# Substitutions in a minibinder against an Hsp90 ATPase activator-like protein

The starting design is an 82-residue minibinder that sits on its target mainly through helices 1 and 2. The target is an Activator of Hsp90 ATPase homologue 1/2-like C-terminal domain-containing protein from Pseudomonadota. All structures and binding effects here are inferred by computation, not observed.

Target sequence: MNRIFDAPRERVWQAWSEADRIARWWGPKGCTIALHRFEFRPGGFFHYAMEFAGMPSMWGRFNYREIVERERIVWLNSFSNERCGIARAPFSEVCPLEIENVVTFSNAGDKTSVALHATPFGASVEEQRFFDELRPSLEQGYGGTLDQLAAFLHSA

Starting design: SGLDKKQKKDYKKEAIIKARFYSFNPAYVDGFMKEVLKRFRKGRLSKDEAELILEVFKEEVPNGHPLFKRVFKKLKEAVEAS

Structure prediction before any mutation:
Amino acid sequence: MNRIFDAPRERVWQAWSEADRIARWWGPKGCTIALHRFEFRPGGFFHYAMEFAGMPSMWGRFNYREIVERERIVWLNSFSNERCGIARAPFSEVCPLEIENVVTFSNAGDKTSVALHATPFGASVEEQRFFDELRPSLEQGYGGTLDQLAAFLHSA
Amino acid sequence: SGLDKKQKKDYKKEAIIKARFYSFNPAYVDGFMKEVLKRFRKGRLSKDEAELILEVFKEEVPNGHPLFKRVFKKLKEAVEAS
Repeated sequence: MNRIFDAPRERVWQAWSEADRIARWWGPKGCTIALHRFEFRPGGFFHYAMEFAGMPSMWGRFNYREIVERERIVWLNSFSNERCGIARAPFSEVCPLEIENVVTFSNAGDKTSVALHATPFGASVEEQRFFDELRPSLEQGYGGTLDQLAAFLHSA
Repeated sequence: SGLDKKQKKDYKKEAIIKARFYSFNPAYVDGFMKEVLKRFRKGRLSKDEAELILEVFKEEVPNGHPLFKRVFKKLKEAVEAS
């Protein structure tokens, strides 16, 4: 999926690379992100609680694999326990445990082009099939998150 | 056979929580409905449980999720045929 953001590449990069920025826009619509850990380096973790009014928190994490400044970030995204361990998605036994995400940043004149790709990591055949069938829903979810990024960049 | 009155009440309460929680993300609600359909077809979910999920999610899930309407229909048809 590809989006143009009306901001310089450095500002878009900061929205992904700074703890107090990513926590303001990441995640599903209607949740608040409570930051628990943010280690923006290969092998580091972004560990967060997704808080929804009147409901138990859900935990998620990034495990960063590659960071090329202002160009590319690669991470494994999963649900998590409170101690930053991997947890299975609460809604399915066959959702892949980890999703590999690759985000790339490039100039588009004075604006920034962002490309995001998501694929299952180490998934079984059954988990891969589940992911492939769910792809339209995943794309809509990512679209909502990137809308929040756009709103954050305009308000900041 | 199936769930008694207290069990149905408890299951419905939990289903409402799940429906509201998963509706925050299309992947969550659509993924859950696909899992439910799979479990029902494999005999790992009772008819009473499936009927309660159908009842609750019809009421609680907003329109616009890409797969929800289609998967809901498939589950409803499977339950009616059982």

Binder Phe21, Tyr22, Phe24, Tyr28 and Phe32 cover a hydrophobic patch that includes target Phe52, Met55, Met58 and Phe91. Helix 2 also runs along the target's helical stretch from Glu126 to Gln140. Each variant is compared with the current lead, initially this design.

## p.Tyr22His and p.Asp30Pro

With p.Tyr22His and p.Asp30Pro together, the variant ranks far worse. In the current lead, Tyr22 hydrogen-bonds to the backbone of target Pro90, and binder Asp30 to target Ser137. The variant has no reliable pose. Proline may distort helix 2, but the two effects cannot be separated.

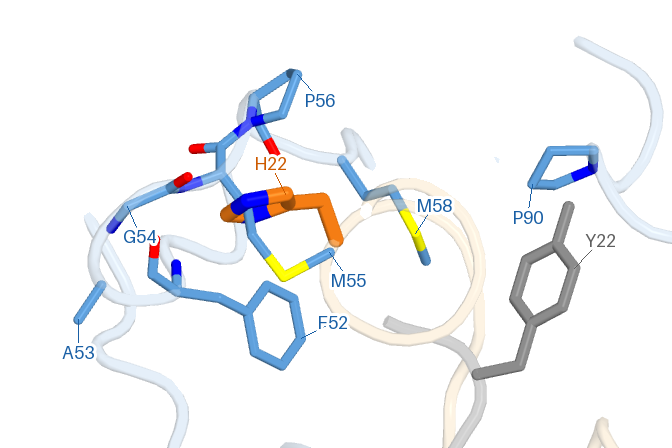
The p.Tyr22His site, overlaid on the current lead's pose, with the old side chain gray, the new one orange and target residues, including Met55, Met58 and Pro90, blue. Each close-up shows one of several predicted models, with close polar atoms joined by dashes; only those that persist from model to model count as bonds in the text.

## p.Phe24Lys

The substitution p.Phe24Lys gives a large predicted loss. Phe24, in helix 1, rests against target Gly30 and Phe52. The lysine variant cannot be placed with confidence; a flexible, charged side chain is probably a poor replacement for a ring on this nonpolar surface.

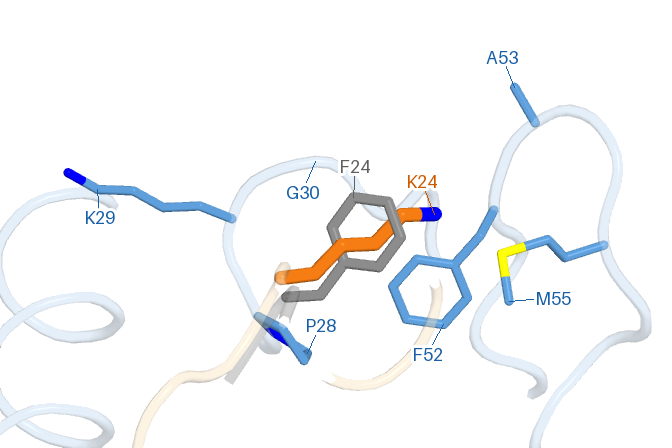
An overlay of p.Phe24Lys on the current lead's pose, near target Pro28, Gly30 and Phe52.

## p.Arg20Glu

Predicted affinity is far lower with p.Arg20Glu. Arg20, in helix 1, only grazes target Met55, and the variant's pose is uncertain. The charge is reversed, but the contacts do not explain so large an effect.

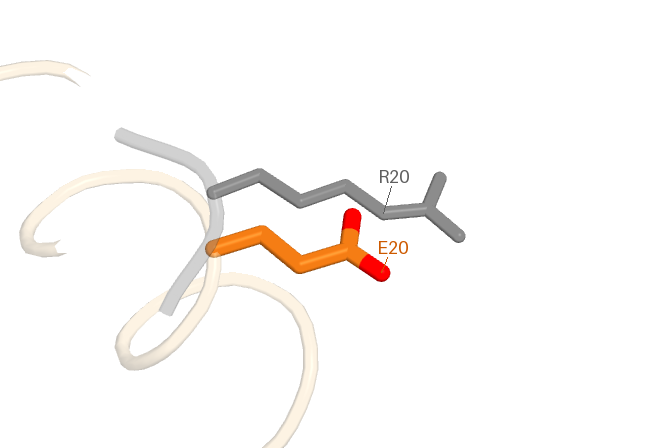
The p.Arg20Glu variant laid onto the current lead's pose, with no target residue near enough to draw.

## p.Asp30Ala

On its own, p.Asp30Ala makes a much poorer predicted binder. Asp30 lies against target Ser137 and hydrogen-bonds to it, which an alanine side chain cannot do. No dependable pose emerges, and the result suggests that this polar contact helps position helix 2.

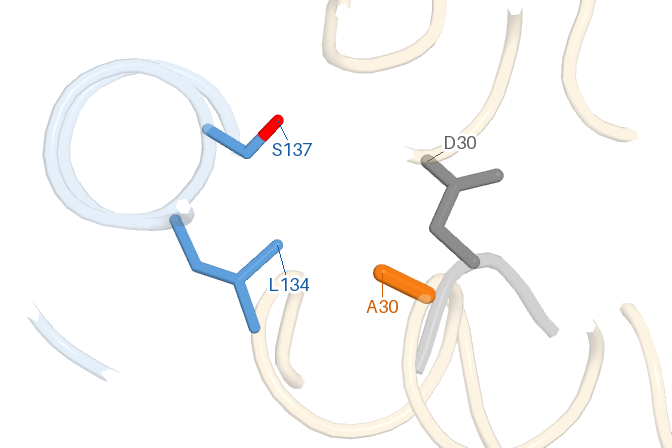
The p.Asp30Ala site beside target Leu134 and Ser137.

## p.Asn25Leu

The p.Asn25Leu variant ranks worse. Asn25 sits in the loop between helices 1 and 2, in faint contact with target Pro28 and Gly141. Leucine's contacts are uncertain. Asparagine often stabilizes turns and helix starts, so the cost may lie in the binder's own shape.

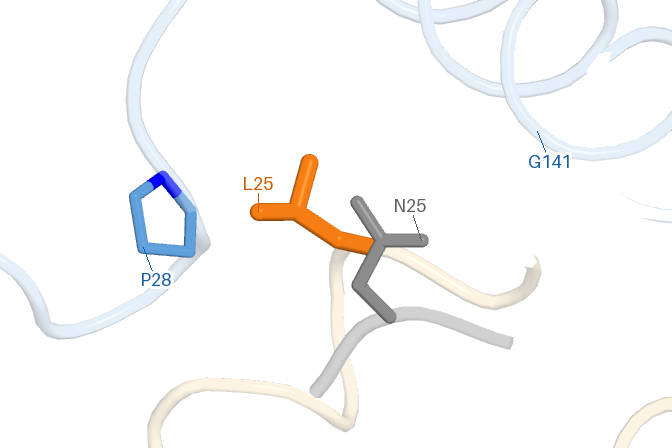
The p.Asn25Leu site with target Pro28 and Gly141.

## p.Phe21Asp

A large predicted loss follows p.Phe21Asp. Phe21 projects from helix 1 onto target Phe52, Met55 and Met58. The variant has no trustworthy placement, plausibly because burying a carboxylate among these hydrophobic side chains strips away its water without supplying a polar partner.

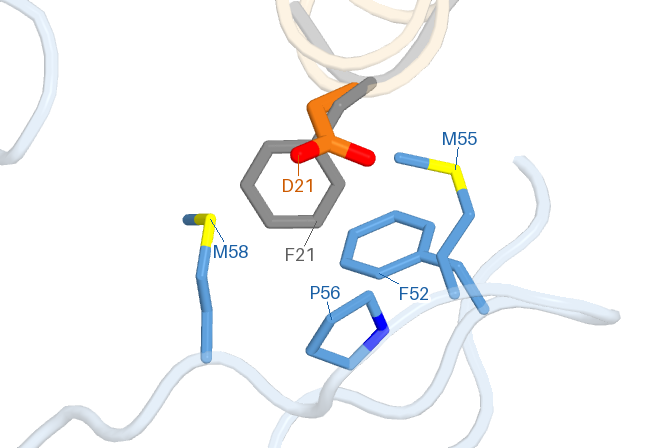
An overlay of p.Phe21Asp on the current lead's pose, facing target Phe52, Met55 and Met58.

## p.Tyr28Leu

With p.Tyr28Leu, predicted affinity is lower. Binder Tyr28, in helix 2, occupies a pocket lined by target Pro28, Met58, Phe79 and Phe91. The variant's pose is unresolved. Leucine is hydrophobic too, so the pocket may need the size or flat face of an aromatic ring.

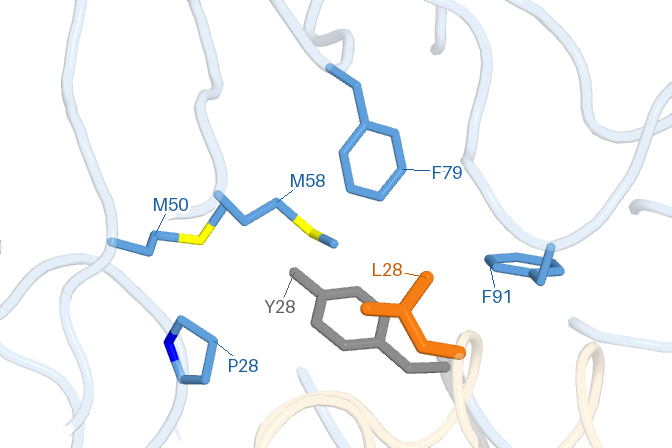
The p.Tyr28Leu site among target Pro28, Met58, Phe79 and Phe91.

## p.Tyr22Ile

The variant carrying p.Tyr22Ile ranks far worse. Besides its hydrogen bond to target Pro90, binder Tyr22 leans on target Phe91. Isoleucine has neither hydroxyl nor ring, and its branching near the backbone may fit helix 1 poorly, though no reliable pose is available to check this.

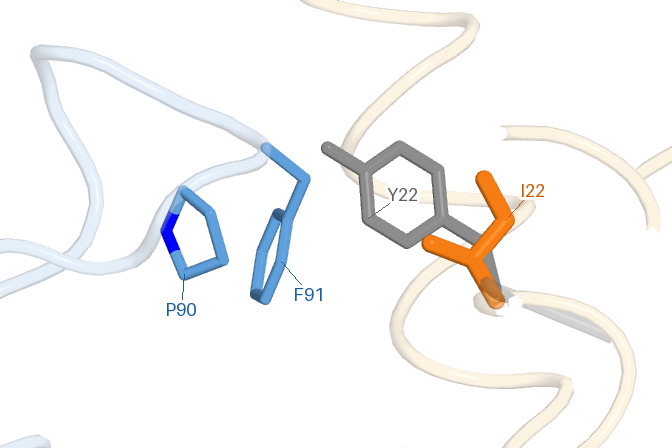
The p.Tyr22Ile variant superposed on the current lead's pose, by target Pro90 and Phe91.

## p.Tyr22Leu and p.Phe24Val

Combining p.Tyr22Leu and p.Phe24Val yields a poorer predicted binder. Helix 1 gives up the rings that meet target Pro90 and Phe91 (from Tyr22) and target Gly30 and Phe52 (from Phe24), and the new contacts are uncertain. The loss is milder than with p.Tyr22Ile or p.Phe24Lys, hinting that these replacements are better tolerated, but neither is tested alone.

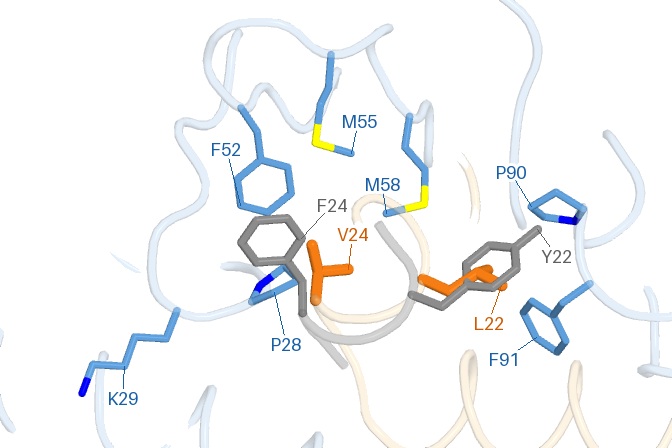
The p.Tyr22Leu and p.Phe24Val sites with target Pro28, Phe52, Pro90 and Phe91.

## p.Arg20Glu and p.Glu35Phe

The pair p.Arg20Glu and p.Glu35Phe ranks far worse. Glu35, in helix 2, hydrogen-bonds to target Ser92 but lies near the like charge of target Glu93. Phenylalanine removes both features, and the variant cannot be reliably placed. Since p.Arg20Glu alone gives a large predicted loss, this says little about position 35.

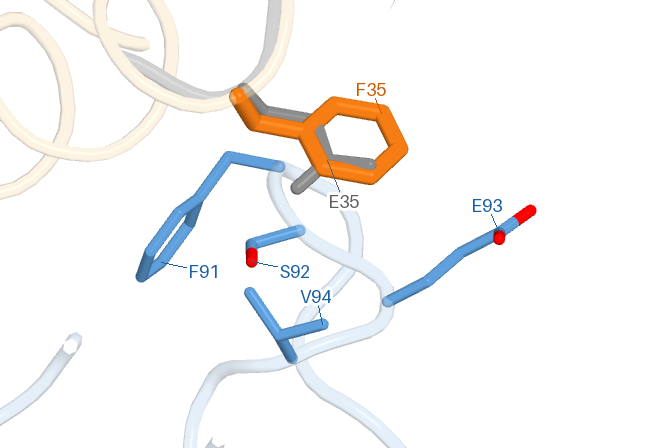
An overlay of p.Glu35Phe on the current lead's pose, beside target Phe91, Ser92, Glu93 and Val94.

## p.Arg20Asn

Predicted affinity is much lower with p.Arg20Asn. Arginine's light contact with target Met55 gives way to an uncertain pose. Asparagine is neutral, so added negative charge cannot account for every loss here. Arginine's length, positive charge or helix preference may matter.

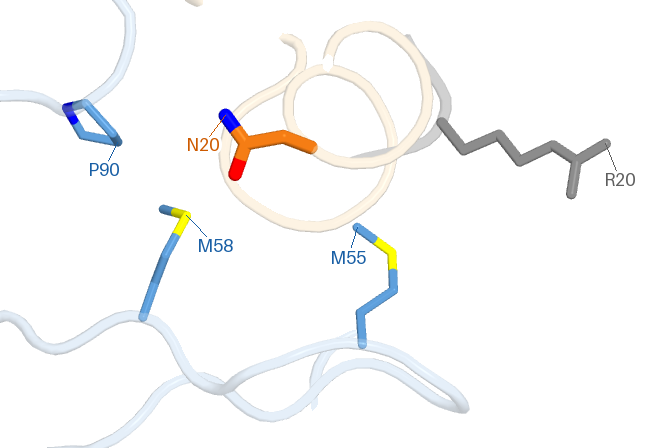
The p.Arg20Asn variant laid onto the current lead's pose, with target Met55, Met58 and Pro90.

## p.Tyr28Trp and p.His65Thr

Together, p.Tyr28Trp and p.His65Thr give a large predicted gain, and both are carried forward in the current lead. Trp28 keeps the contacts with target Pro28, Met58, Phe79 and Phe91 and also reaches target Met50 and Phe52. In a binder loop, Thr65 brushes target Ser137 and Gln140, whereas histidine has no lasting contact. Binder Pro26 trades target Ser137 for Gly141, and binder Ala27 picks up target Leu134.

Fuller occupation of the pocket is a plausible explanation and agrees with the leucine result, but no variant isolates either substitution.

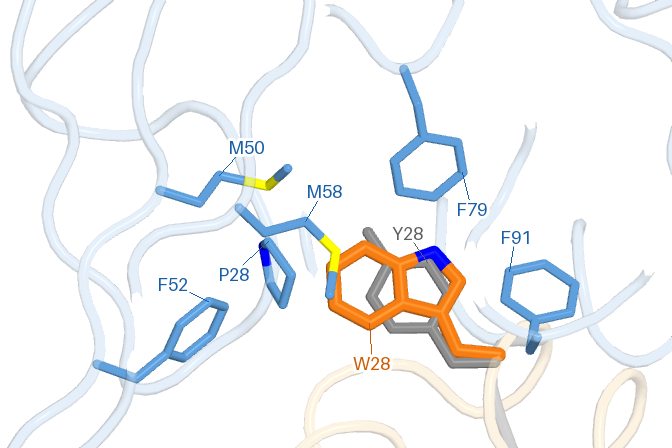
The p.Tyr28Trp site among target Pro28, Met50, Phe52, Met58, Phe79 and Phe91.

## p.Gly31Ala

The p.Gly31Ala variant ranks about the same and is not kept. Gly31, in helix 2, scarcely reaches target Phe91, Phe130 and Leu134, while alanine packs against them. There appears to be room for a methyl group, but the closer contact brings no clear benefit.

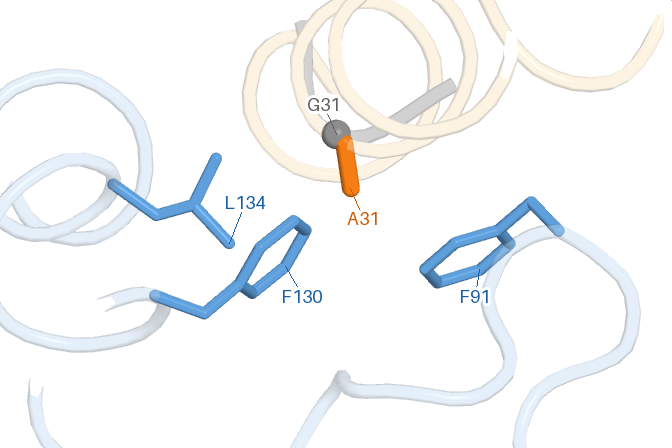
The p.Gly31Ala site facing target Phe91, Phe130 and Leu134.

## p.Leu67His

Introducing p.Leu67His makes a poorer predicted binder. Leu67, in helix 4, sits against target Leu134; histidine only skims target Glu133, Leu134 and Ser137. The polar ring probably gives up useful hydrophobic packing, and the current lead retains leucine.

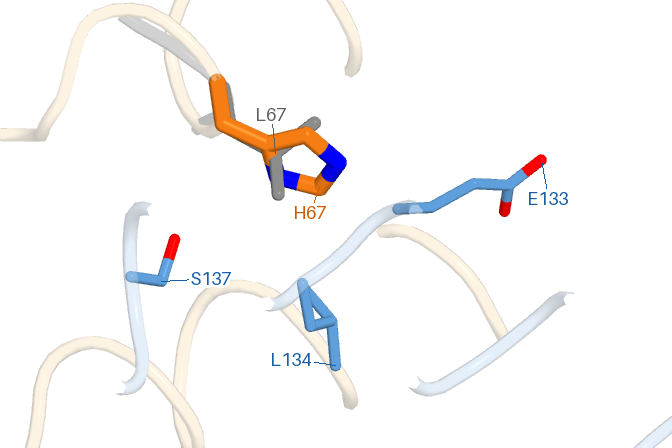
The p.Leu67His site beside target Glu133, Leu134 and Ser137.

## p.Phe21Leu

Predicted affinity is higher with p.Phe21Leu, which joins the current lead. Leucine meets the same target residues as phenylalanine: Phe52, Met55 and Met58. Binder Ile17 now reaches target Pro56, while binder Pro26 loses target Gly141. Taken with p.Phe21Asp, this suggests that the site needs hydrophobicity but not a ring, and that leucine lets helix 1 settle more comfortably.

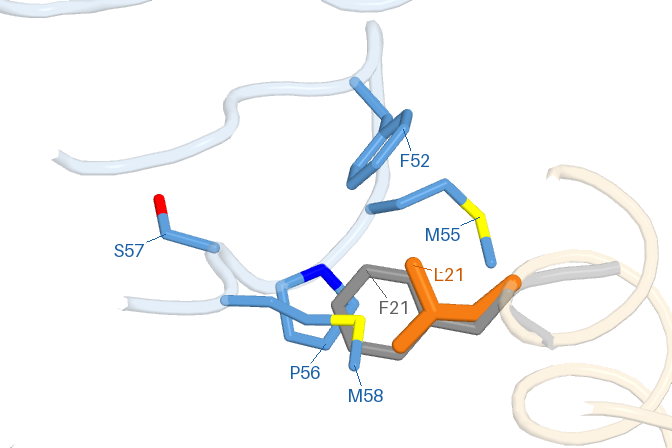
The p.Phe21Leu site with target Phe52, Met55, Pro56 and Met58.

## p.Arg39Asn

The substitution p.Arg39Asn leaves predicted affinity essentially unchanged and is not carried forward. In the current lead, Arg39 on helix 2 forms a salt bridge with target Glu93; asparagine makes no persistent contact. The bridge seems to contribute little, as is common for charge pairs exposed to water.

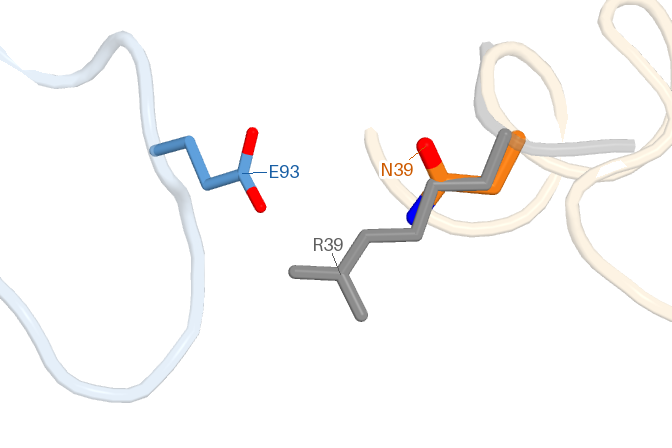
The p.Arg39Asn site near target Glu93.

## p.Lys34Met

With p.Lys34Met, the variant ranks better and becomes the current lead. Lys34, in helix 2, lies along target Phe130 and Glu133 and forms a salt bridge with the latter. Methionine loses the bridge, keeps the packing and adds target Leu134. Binder Leu67 also gains target Glu133, while binder Ala27 loses target Ser137. Covering this helix's hydrophobic face appears to be worth more than the charge pair.

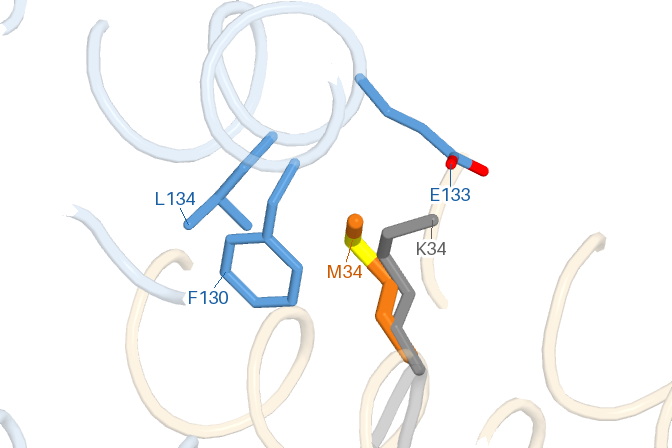
The p.Lys34Met site against target Phe130, Glu133 and Leu134.

## p.Lys42Arg

Neither a clear predicted gain nor a loss comes from p.Lys42Arg, so lysine stays. Both side chains form a salt bridge from helix 2 to target Glu126, suggesting that either positive residue serves.

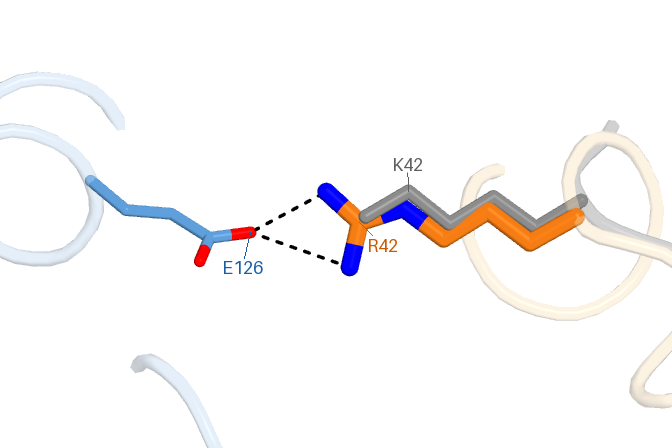
The p.Lys42Arg site opposite target Glu126.

## The design with p.Phe21Leu, p.Tyr28Trp, p.Lys34Met and p.His65Thr

The best design overall carries these four substitutions. It ranks far better than the starting design, and its interface is predicted with confidence.

Final sequence: SGLDKKQKKDYKKEAIIKARLYSFNPAWVDGFMMEVLKRFRKGRLSKDEAELILEVFKEEVPNGTPLFKRVFKKLKEAVEAS

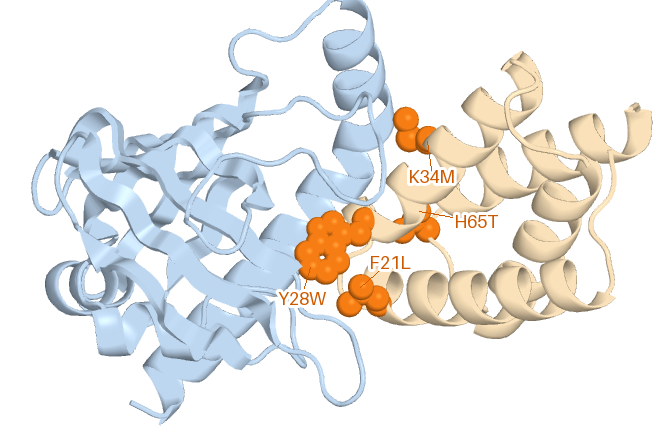
The whole final complex, with the target pale blue, the binder pale orange and the side chains that differ from the start as orange spheres.

## What this target wants from a binder

The predictions favor a hydrophobic center with side chains matched to each site. Binder position 28 suits a large aromatic in the pocket around target Met58, Phe79 and Phe91; tryptophan ranks best, though it is tested only alongside Thr65. Leucine suits position 21, against target Phe52 and Met55. Binder Met34 and Leu67 provide the nonpolar cover favored around target Leu134.

Around this center, the predictions favor keeping binder Phe24 as a ring, Tyr22 for its ring and hydrogen bond to target Pro90, and Asp30 for its bond to target Ser137. Binder Arg20 and Asn25 are also best retained, although their contacts do not show why. Changes at the outlying salt bridges, positions 39 and 42, make little difference, as does alanine at 31.

The changes to avoid, on these predictions, are charges like aspartate at 21 or lysine at 24, aliphatic replacements at 22 or 28, histidine at 67, and removal of the hydrogen-bonding side chain at 30.